Designing a nanobody against ribosomal protein eL18

The target is large ribosomal subunit protein eL18 of Nanoarchaeum equitans: MVKPTGPTDVNVRKLIRQLEKTKRPIFKYIAELLSKPKRRKKHFVVNLWKIEKHSNDGDTIIVPGKVLGSGELTKDVKVVALSFSQTALEKLKDKAIYLENFVEQAKDKKLPNTKILI

The starting nanobody is: QVQLQESGGGLVQPGGSLRLSCAASGFTISRRNVGWVRQAPGEGREWVSAIDSFDGDTYYADSVKGRFTIARDNVKNTLYLLMDSLKSDDTAVYYCARYGYGNRGGRYEVVYWGQGTQVTVSS

The predicted pose of the binder on its target:
Amino acid sequence: MVKPTGPTDVNVRKLIRQLEKTKRPIFKYIAELLSKPKRRKKHFVVNLWKIEKHSNDGDTIIVPGKVLGSGELTKDVKVVALSFSQTALEKLKDKAIYLENFVEQAKDKKLPNTKILI
Amino acid sequence: QVQLQESGGGLVQPGGSLRLSCAASGFTISRRNVGWVRQAPGEGREWVSAIDSFDGDTYYADSVKGRFTIARDNVKNTLYLLMDSLKSDDTAVYYCARYGYGNRGGRYEVVYWGQGTQVTVSS
């Protein structure tokens, strides 16, 4: 058995395998981003103001990391992420979607207006 | 603000039909998972049907499959449940629901629902 590289969190490794099993380019790309060493973790942190700035109504915004609660989000969007701060969850309510749940529901579906934001 | 208003319930004979309507406001119905749940007297809420925000695929509980049809009118921002071949077991309050994606390990969970509309099937 070759020594594992990449993230050490068992739940993140399970999610990476889930994404790869879809055989879909967008999910395989997200799996690549999540596979990066944890020293690169800071560029996977996005606040609500950045989502507001770069989204349109009807978009699905995928953050391959954590969403923080600074700013406001008034757009009618889905926000998909690995994790959310408590403040982000309170502001987003059901706009906040955990990536593992999203992949399970969306793996065989069309994904219109879907963007990855870092 | 999100609002869901059900209508179209009533008293019908077994074998009869009803069409339930749900007017949605405060969100675009095609952009969220939506559907119907029901609650019979003395029981918890039972999931009935859903239409997803991805492809508009429809899903039904086994107890209603083949008898009920969910549909939406995106111009009117309205959800429908056409109920055919009604049975006494279908007697319940029917709620229009907007579903979430849940937390980790997720299931459809009801995030918003209306006041409900009573359906009574009696011989």

The binder's CDR1 loop lies near target D76, CDR2 meets target F102, Q105 and K109, and CDR3 spans target D94 to N101. Numbering is sequential along each chain and follows no antibody scheme. All structures and binding effects here are predicted by a model, not measured by experiment.

Step 1. R104V replaces a CDR3 arginine that hydrogen-bonds to the target's L82 backbone and rests against Y98 and E100. Given this replacement, the binder is predicted to bind about as well as before. Valine makes no lasting contact, so the arginine's contacts seem dispensable. The starting sequence remains the working design.

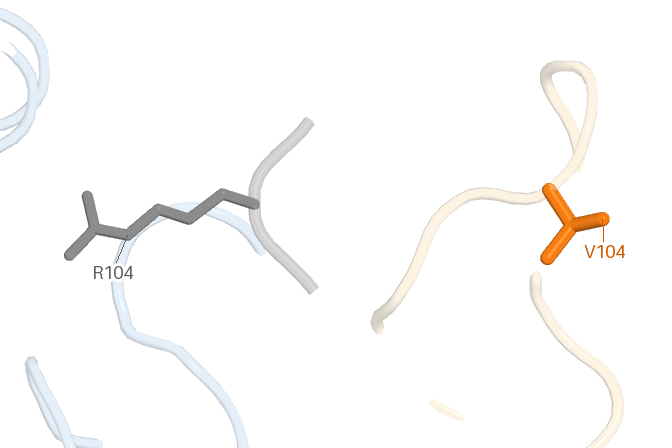
R104V, with the old binder overlaid on the new pose, the old side chain gray and the new orange; target residues, blue when drawn, are too distant to appear. Dashes in these pictures mark polar contacts in a single prediction; the text counts only contacts that most of the models share.

Step 2. T28H+S53Y+D57Q changes binder residues that respectively graze target D76, hydrogen-bond to K78 and form a salt bridge with K109. Here predicted binding falls sharply. No reliable complex emerges, the cause cannot be isolated, and the set is dropped.

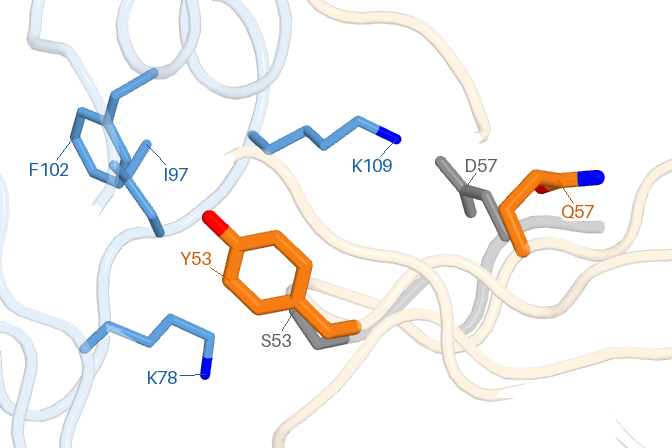
S53Y and D57Q with target K78, I97, F102 and K109.

Step 3. D57W replaces only the CDR2 aspartate paired with target K109. With it, the modelled binder appears to bind far less tightly and has no dependable pose. Lost charge pairing or added bulk could be responsible, and the aspartate stays.

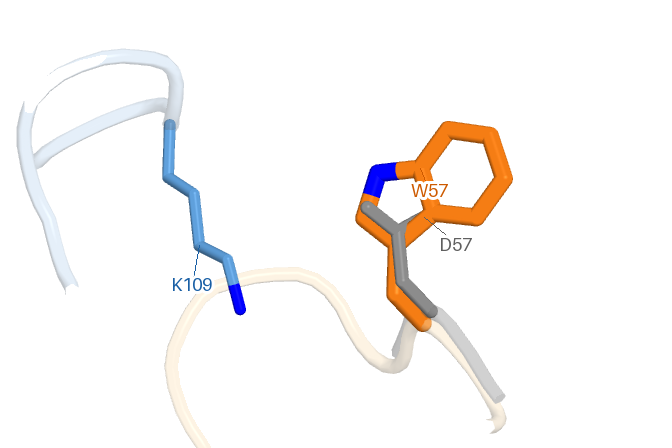
D57W with target K109.

Step 4. N103R replaces a CDR3 asparagine lying against target Y98. It is predicted to improve binding and enters the working design. Arginine touches target N101 and forms a salt bridge with E100, so length and complementary charge probably explain the gain.

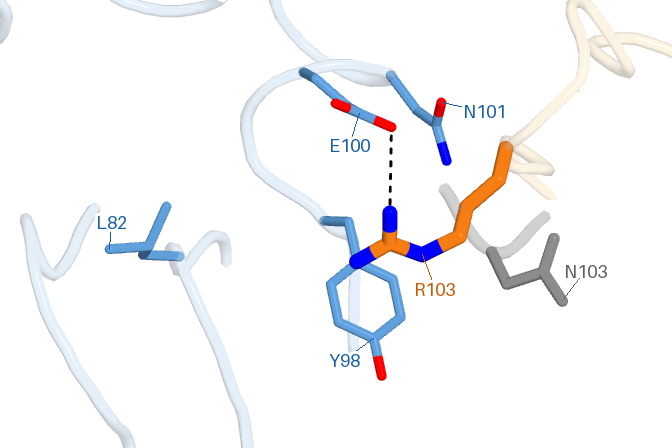
N103R with target L82, Y98, E100 and N101.

Step 5. D55E+R103T changes that arginine and a CDR2 aspartate touching target K109 and K110. If given this pair, the binder is predicted to bind worse, so neither is kept. Glutamate loses a hydrogen bond to the target's K110 backbone, while threonine bonds to N101 but gives up the E100 bridge. Either loss could matter.

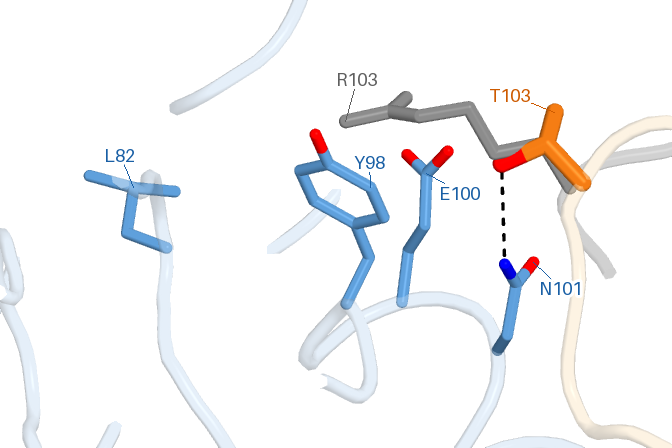
R103T with target L82, Y98, E100 and N101.

Step 6. R32Y+F54I replaces a CDR1 arginine paired with target D76 and a CDR2 phenylalanine nestled among target F102, Q105, A106, K109 and L111. Here the pair greatly lowers predicted binding and is discarded. No credible pose remains to show why.

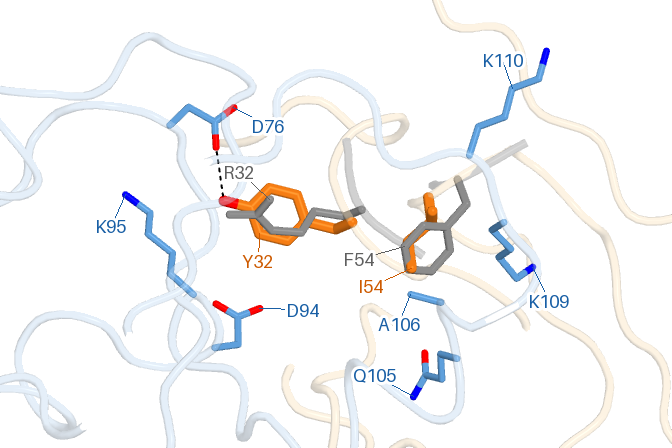
R32Y and F54I with target D76, D94, K95, Q105, A106 and K109.

Step 7. F54W+Y101N changes the same phenylalanine and a CDR3 tyrosine contacting target K78, I97 and Q105. With both, the binder is expected to bind much less tightly, and neither stays. Its placement is uncertain; crowding at binder position 54 or lost aromatic packing at 101 is plausible.

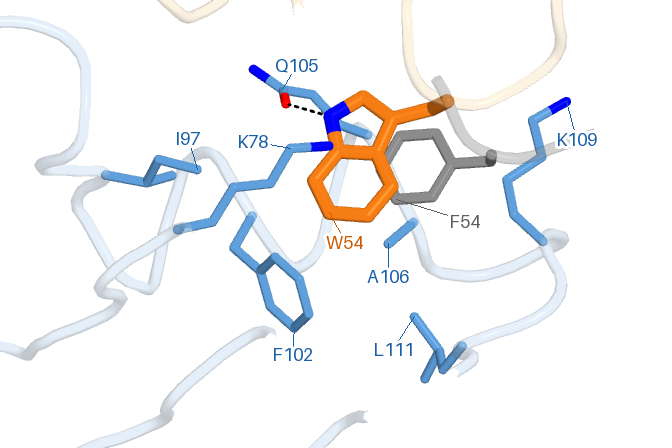
F54W with target K78, I97, F102, Q105, A106, K109 and L111.

Step 8. R31S+D52E+D57W+R103Y alters four salt-bridging residues, whose target partners are D76, K109 (twice) and E100. The set severely weakens computed binding and is dropped. No trustworthy complex forms, as already seen with D57W alone.

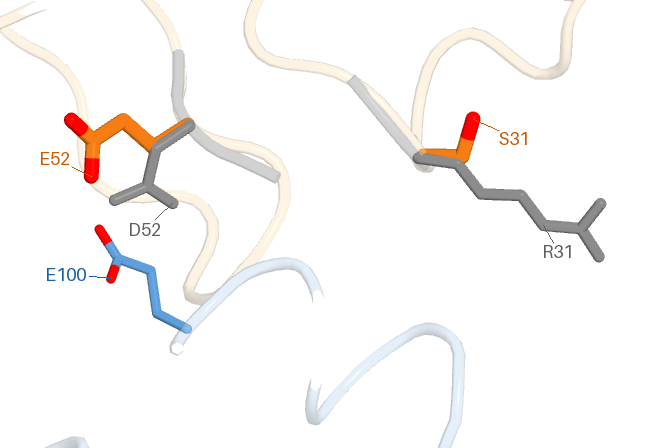
R31S and D52E with target E100, the old binder overlaid on the new pose.

Step 9. R32Y alone replaces the arginine that pairs with target D76 and bonds to the V77 backbone, close to positively charged K78. Given this replacement, the binder is predicted to bind better, and the change is kept. Tyrosine hydrogen-bonds to target D76, probably with less repulsion from K78. This points to F54I as the difficulty in step 6.

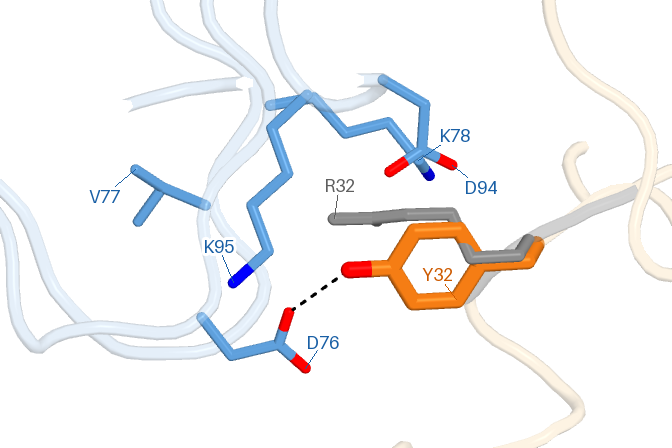
R32Y with target D76, V77, K78, D94 and K95.

Step 10. R31T replaces a CDR1 arginine that touches target D57 and G58 and pairs with D76. Here predicted binding is lower, with some doubt, so the arginine stays. Threonine retains only a backbone hydrogen bond to target K78, and the lost side-chain contacts may be the cost.

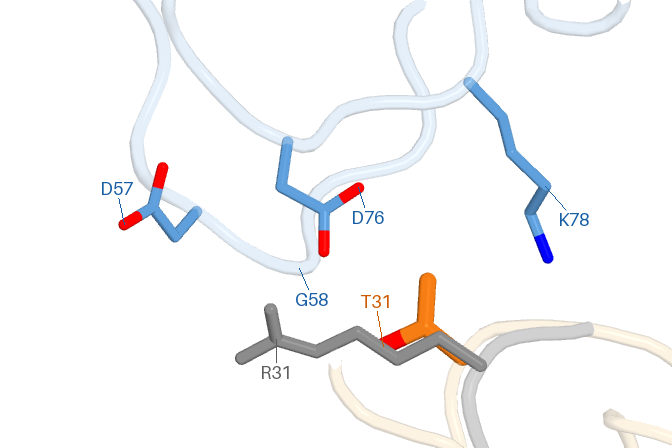
R31T with target D57, G58, D76 and K78.

Step 11. R31T+F54I+G100R+Y101Q changes that arginine, both binder aromatics resting on target F102, and a glycine grazing target Q105. With these, the modelled binder appears to bind slightly more tightly, and all four join the working design. The pose shifts: binder T31 meets target D76 and V77, I54 lies against target I97 and F102, R100 reaches target D94, and Q101 makes little contact. The new seating may explain why two replacements that earlier seemed unfavorable now fit.

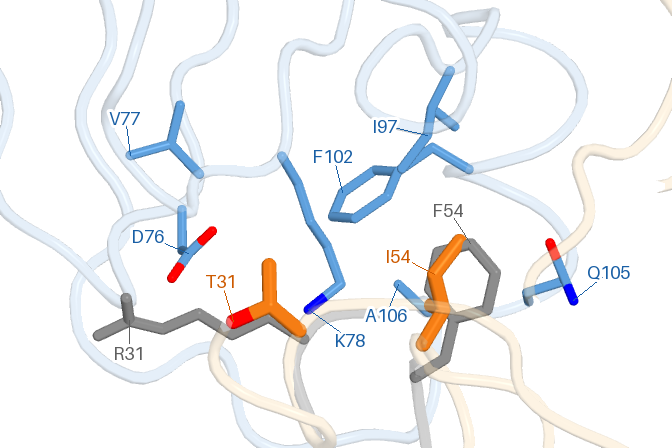
R31T and F54I with target D76, V77, K78, I97 and F102, the old binder overlaid on the new pose.

Step 12. D55N+V110P changes an aspartate touching target K109 and a CDR3 valine without a stable partner. The pair is predicted to weaken binding greatly and is rejected. Asparagine touches target Q105 and K109, but the pose moves and binder T28 loses contacts with target D76. Proline, still off the interface, may distort the loop.

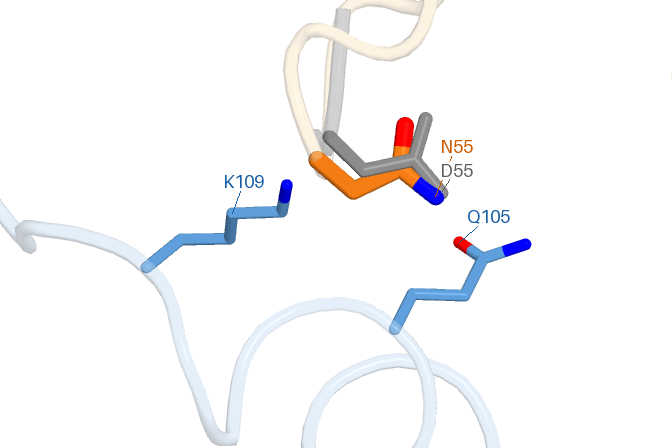
D55N with target Q105 and K109.

Step 13. F27R+R100K+R103N+R104H replaces a phenylalanine grazing target D76 and three CDR3 arginines that together engage target L82, D94, Y98, E100 and N101. If given this set, the binder is expected to bind far worse, so the set is dropped. No reliable pose results; losing positive charge near target E100 may contribute.

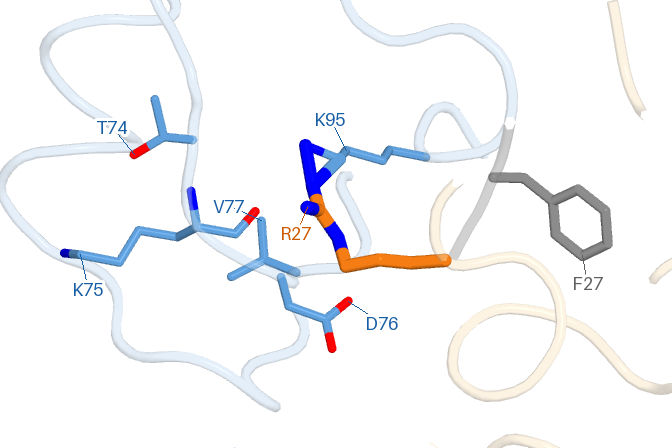
F27R with target T74, K75, D76, V77 and K95, the old binder overlaid on the new pose.

Step 14. D55N+Y99G+Y108F changes the aspartate beside target K109, a tyrosine brushing target D94 and another without lasting contact. Here computed binding drops steeply, and the set is discarded. Asparagine bonds to the target's Q105 backbone and glycine to target D94, so the new contacts do not explain the drop. Glycine may loosen CDR3.

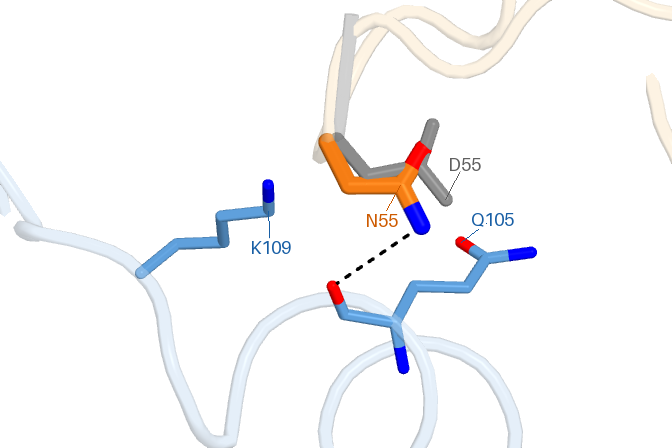
D55N with target Q105 and K109.

Step 15. D52N+V111Y replaces an aspartate hydrogen-bonded to target Q105 and a valine against target D94. With both, the binder is expected to bind more tightly, and they are kept. Asparagine preserves the bond, while tyrosine covers target K93 as well as D94. The broader packing may help, though neither replacement is tested alone.

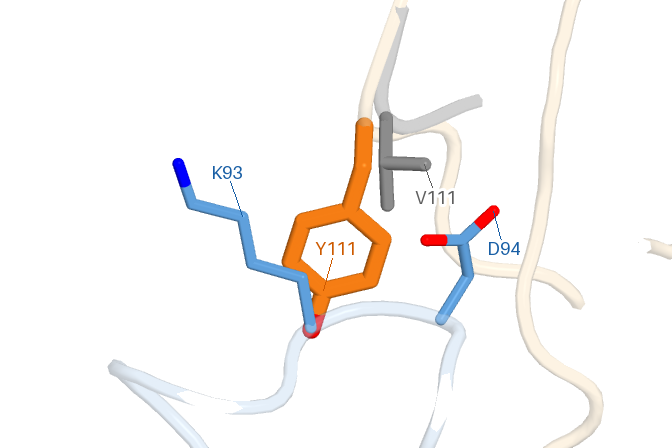
V111Y with target K93 and D94.

Step 16. G102I replaces a CDR3 glycine whose backbone bonds to target N101. It weakens predicted binding, so glycine stays. The bond survives, suggesting that a branched side chain may instead strain the loop.

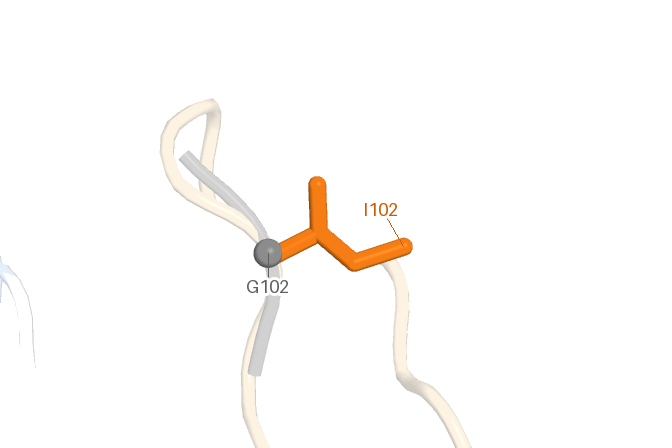
G102I, with no target residue near enough to draw.

Step 17. D55N+V110I changes the aspartate now contacting target Q105 and K109, and the valine off the interface. Given this pair, the binder is predicted to bind slightly better, and both are kept. Asparagine bonds to the target's Q105 backbone, while isoleucine finds no steady partner. The losses in steps 12 and 14 therefore probably reflect the accompanying replacements or the earlier background.

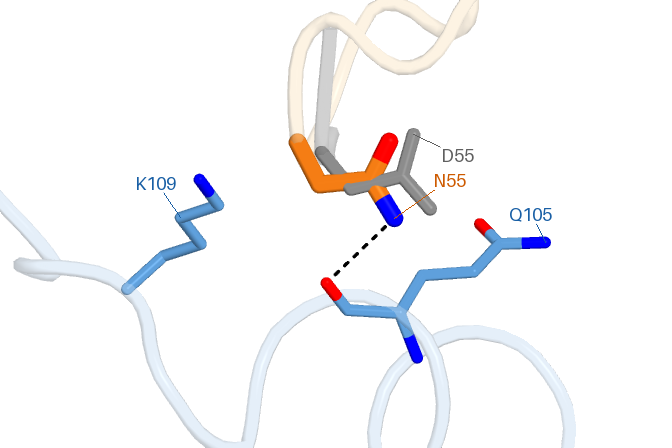
D55N with target Q105 and K109.

Step 18. T31R+Y32R+R103N+Y111V restores four starting residues at positions contacting target D76, K93 to K95, Y98 and E100, among others. Here predicted binding falls greatly, and the working design stands. No convincing pose remains, perhaps because several anchors disappear together.

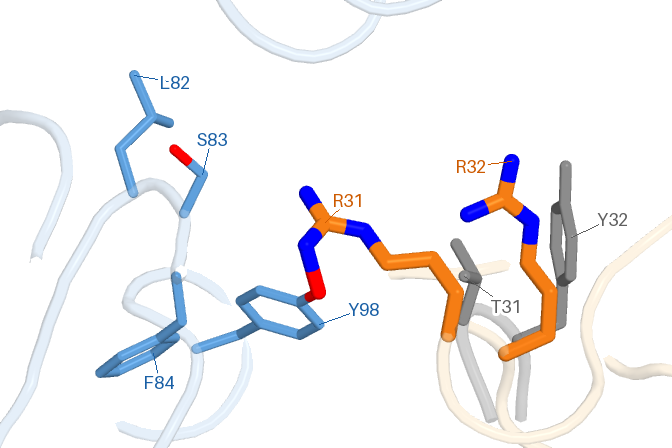
T31R and Y32R with target L82, S83, F84 and Y98, the old binder overlaid on the new pose.

Step 19. I29F+R107G+Y108W changes one CDR1 and two CDR3 residues, none in steady contact with the target. With these, the modelled binder appears to bind more tightly, and all are kept. The new residues also lack stable partners, but binder T31 gains a hydrogen bond to target K78, and R100 one to target L89. An indirect effect on loop shape is plausible.

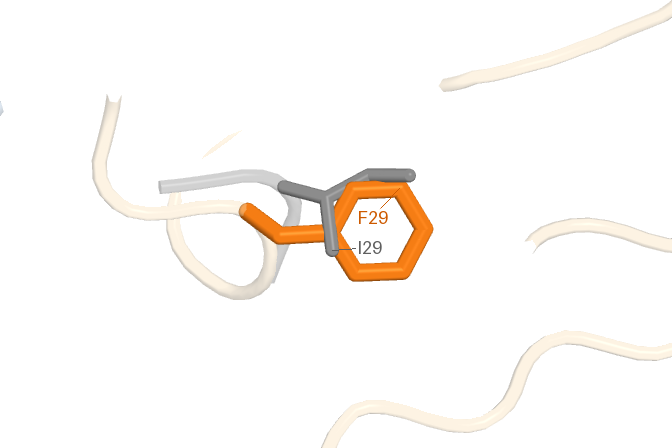
I29F, with no target residue near enough to draw.

The best design comes from step 19 and is predicted to bind far better than the start: QVQLQESGGGLVQPGGSLRLSCAASGFTFSTYNVGWVRQAPGEGREWVSAINSINGDTYYADSVKGRFTIARDNVKNTLYLLMDSLKSDDTAVYYCARYRQGRRGGGWEIYYWGQGTQVTVSS

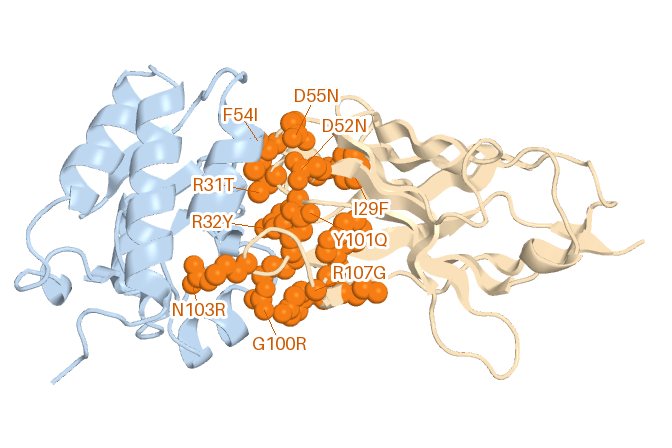
The final complex, with the target pale blue, the binder pale orange and side chains that differ from the start as orange spheres.

The predictions favor a binder that meets the target's acidic residues with CDR3 arginines: R103 at target E100, and R98 and R100 at target D94. Where target charges are mixed, they favor tyrosine, with Y32 at target D76 and K95, and Y111 at target K93 and D94. Small polar T28 and T31 add hydrogen bonds to target D76 and K78. In CDR2, hydrophobic I54 covers target F102 and A106, flanked by neutral N52 and N55 at target Q105. Among the retained replacements, only N103R and R32Y show their predicted benefit alone; the rest are supported in combination.

The predictions argue against tryptophan at binder position 57, a branched side chain in place of G102, and giving up R103. Less directly, they disfavor glycine at binder position 99, proline at 110, and changing 31 or 54 without regard to the neighboring loops.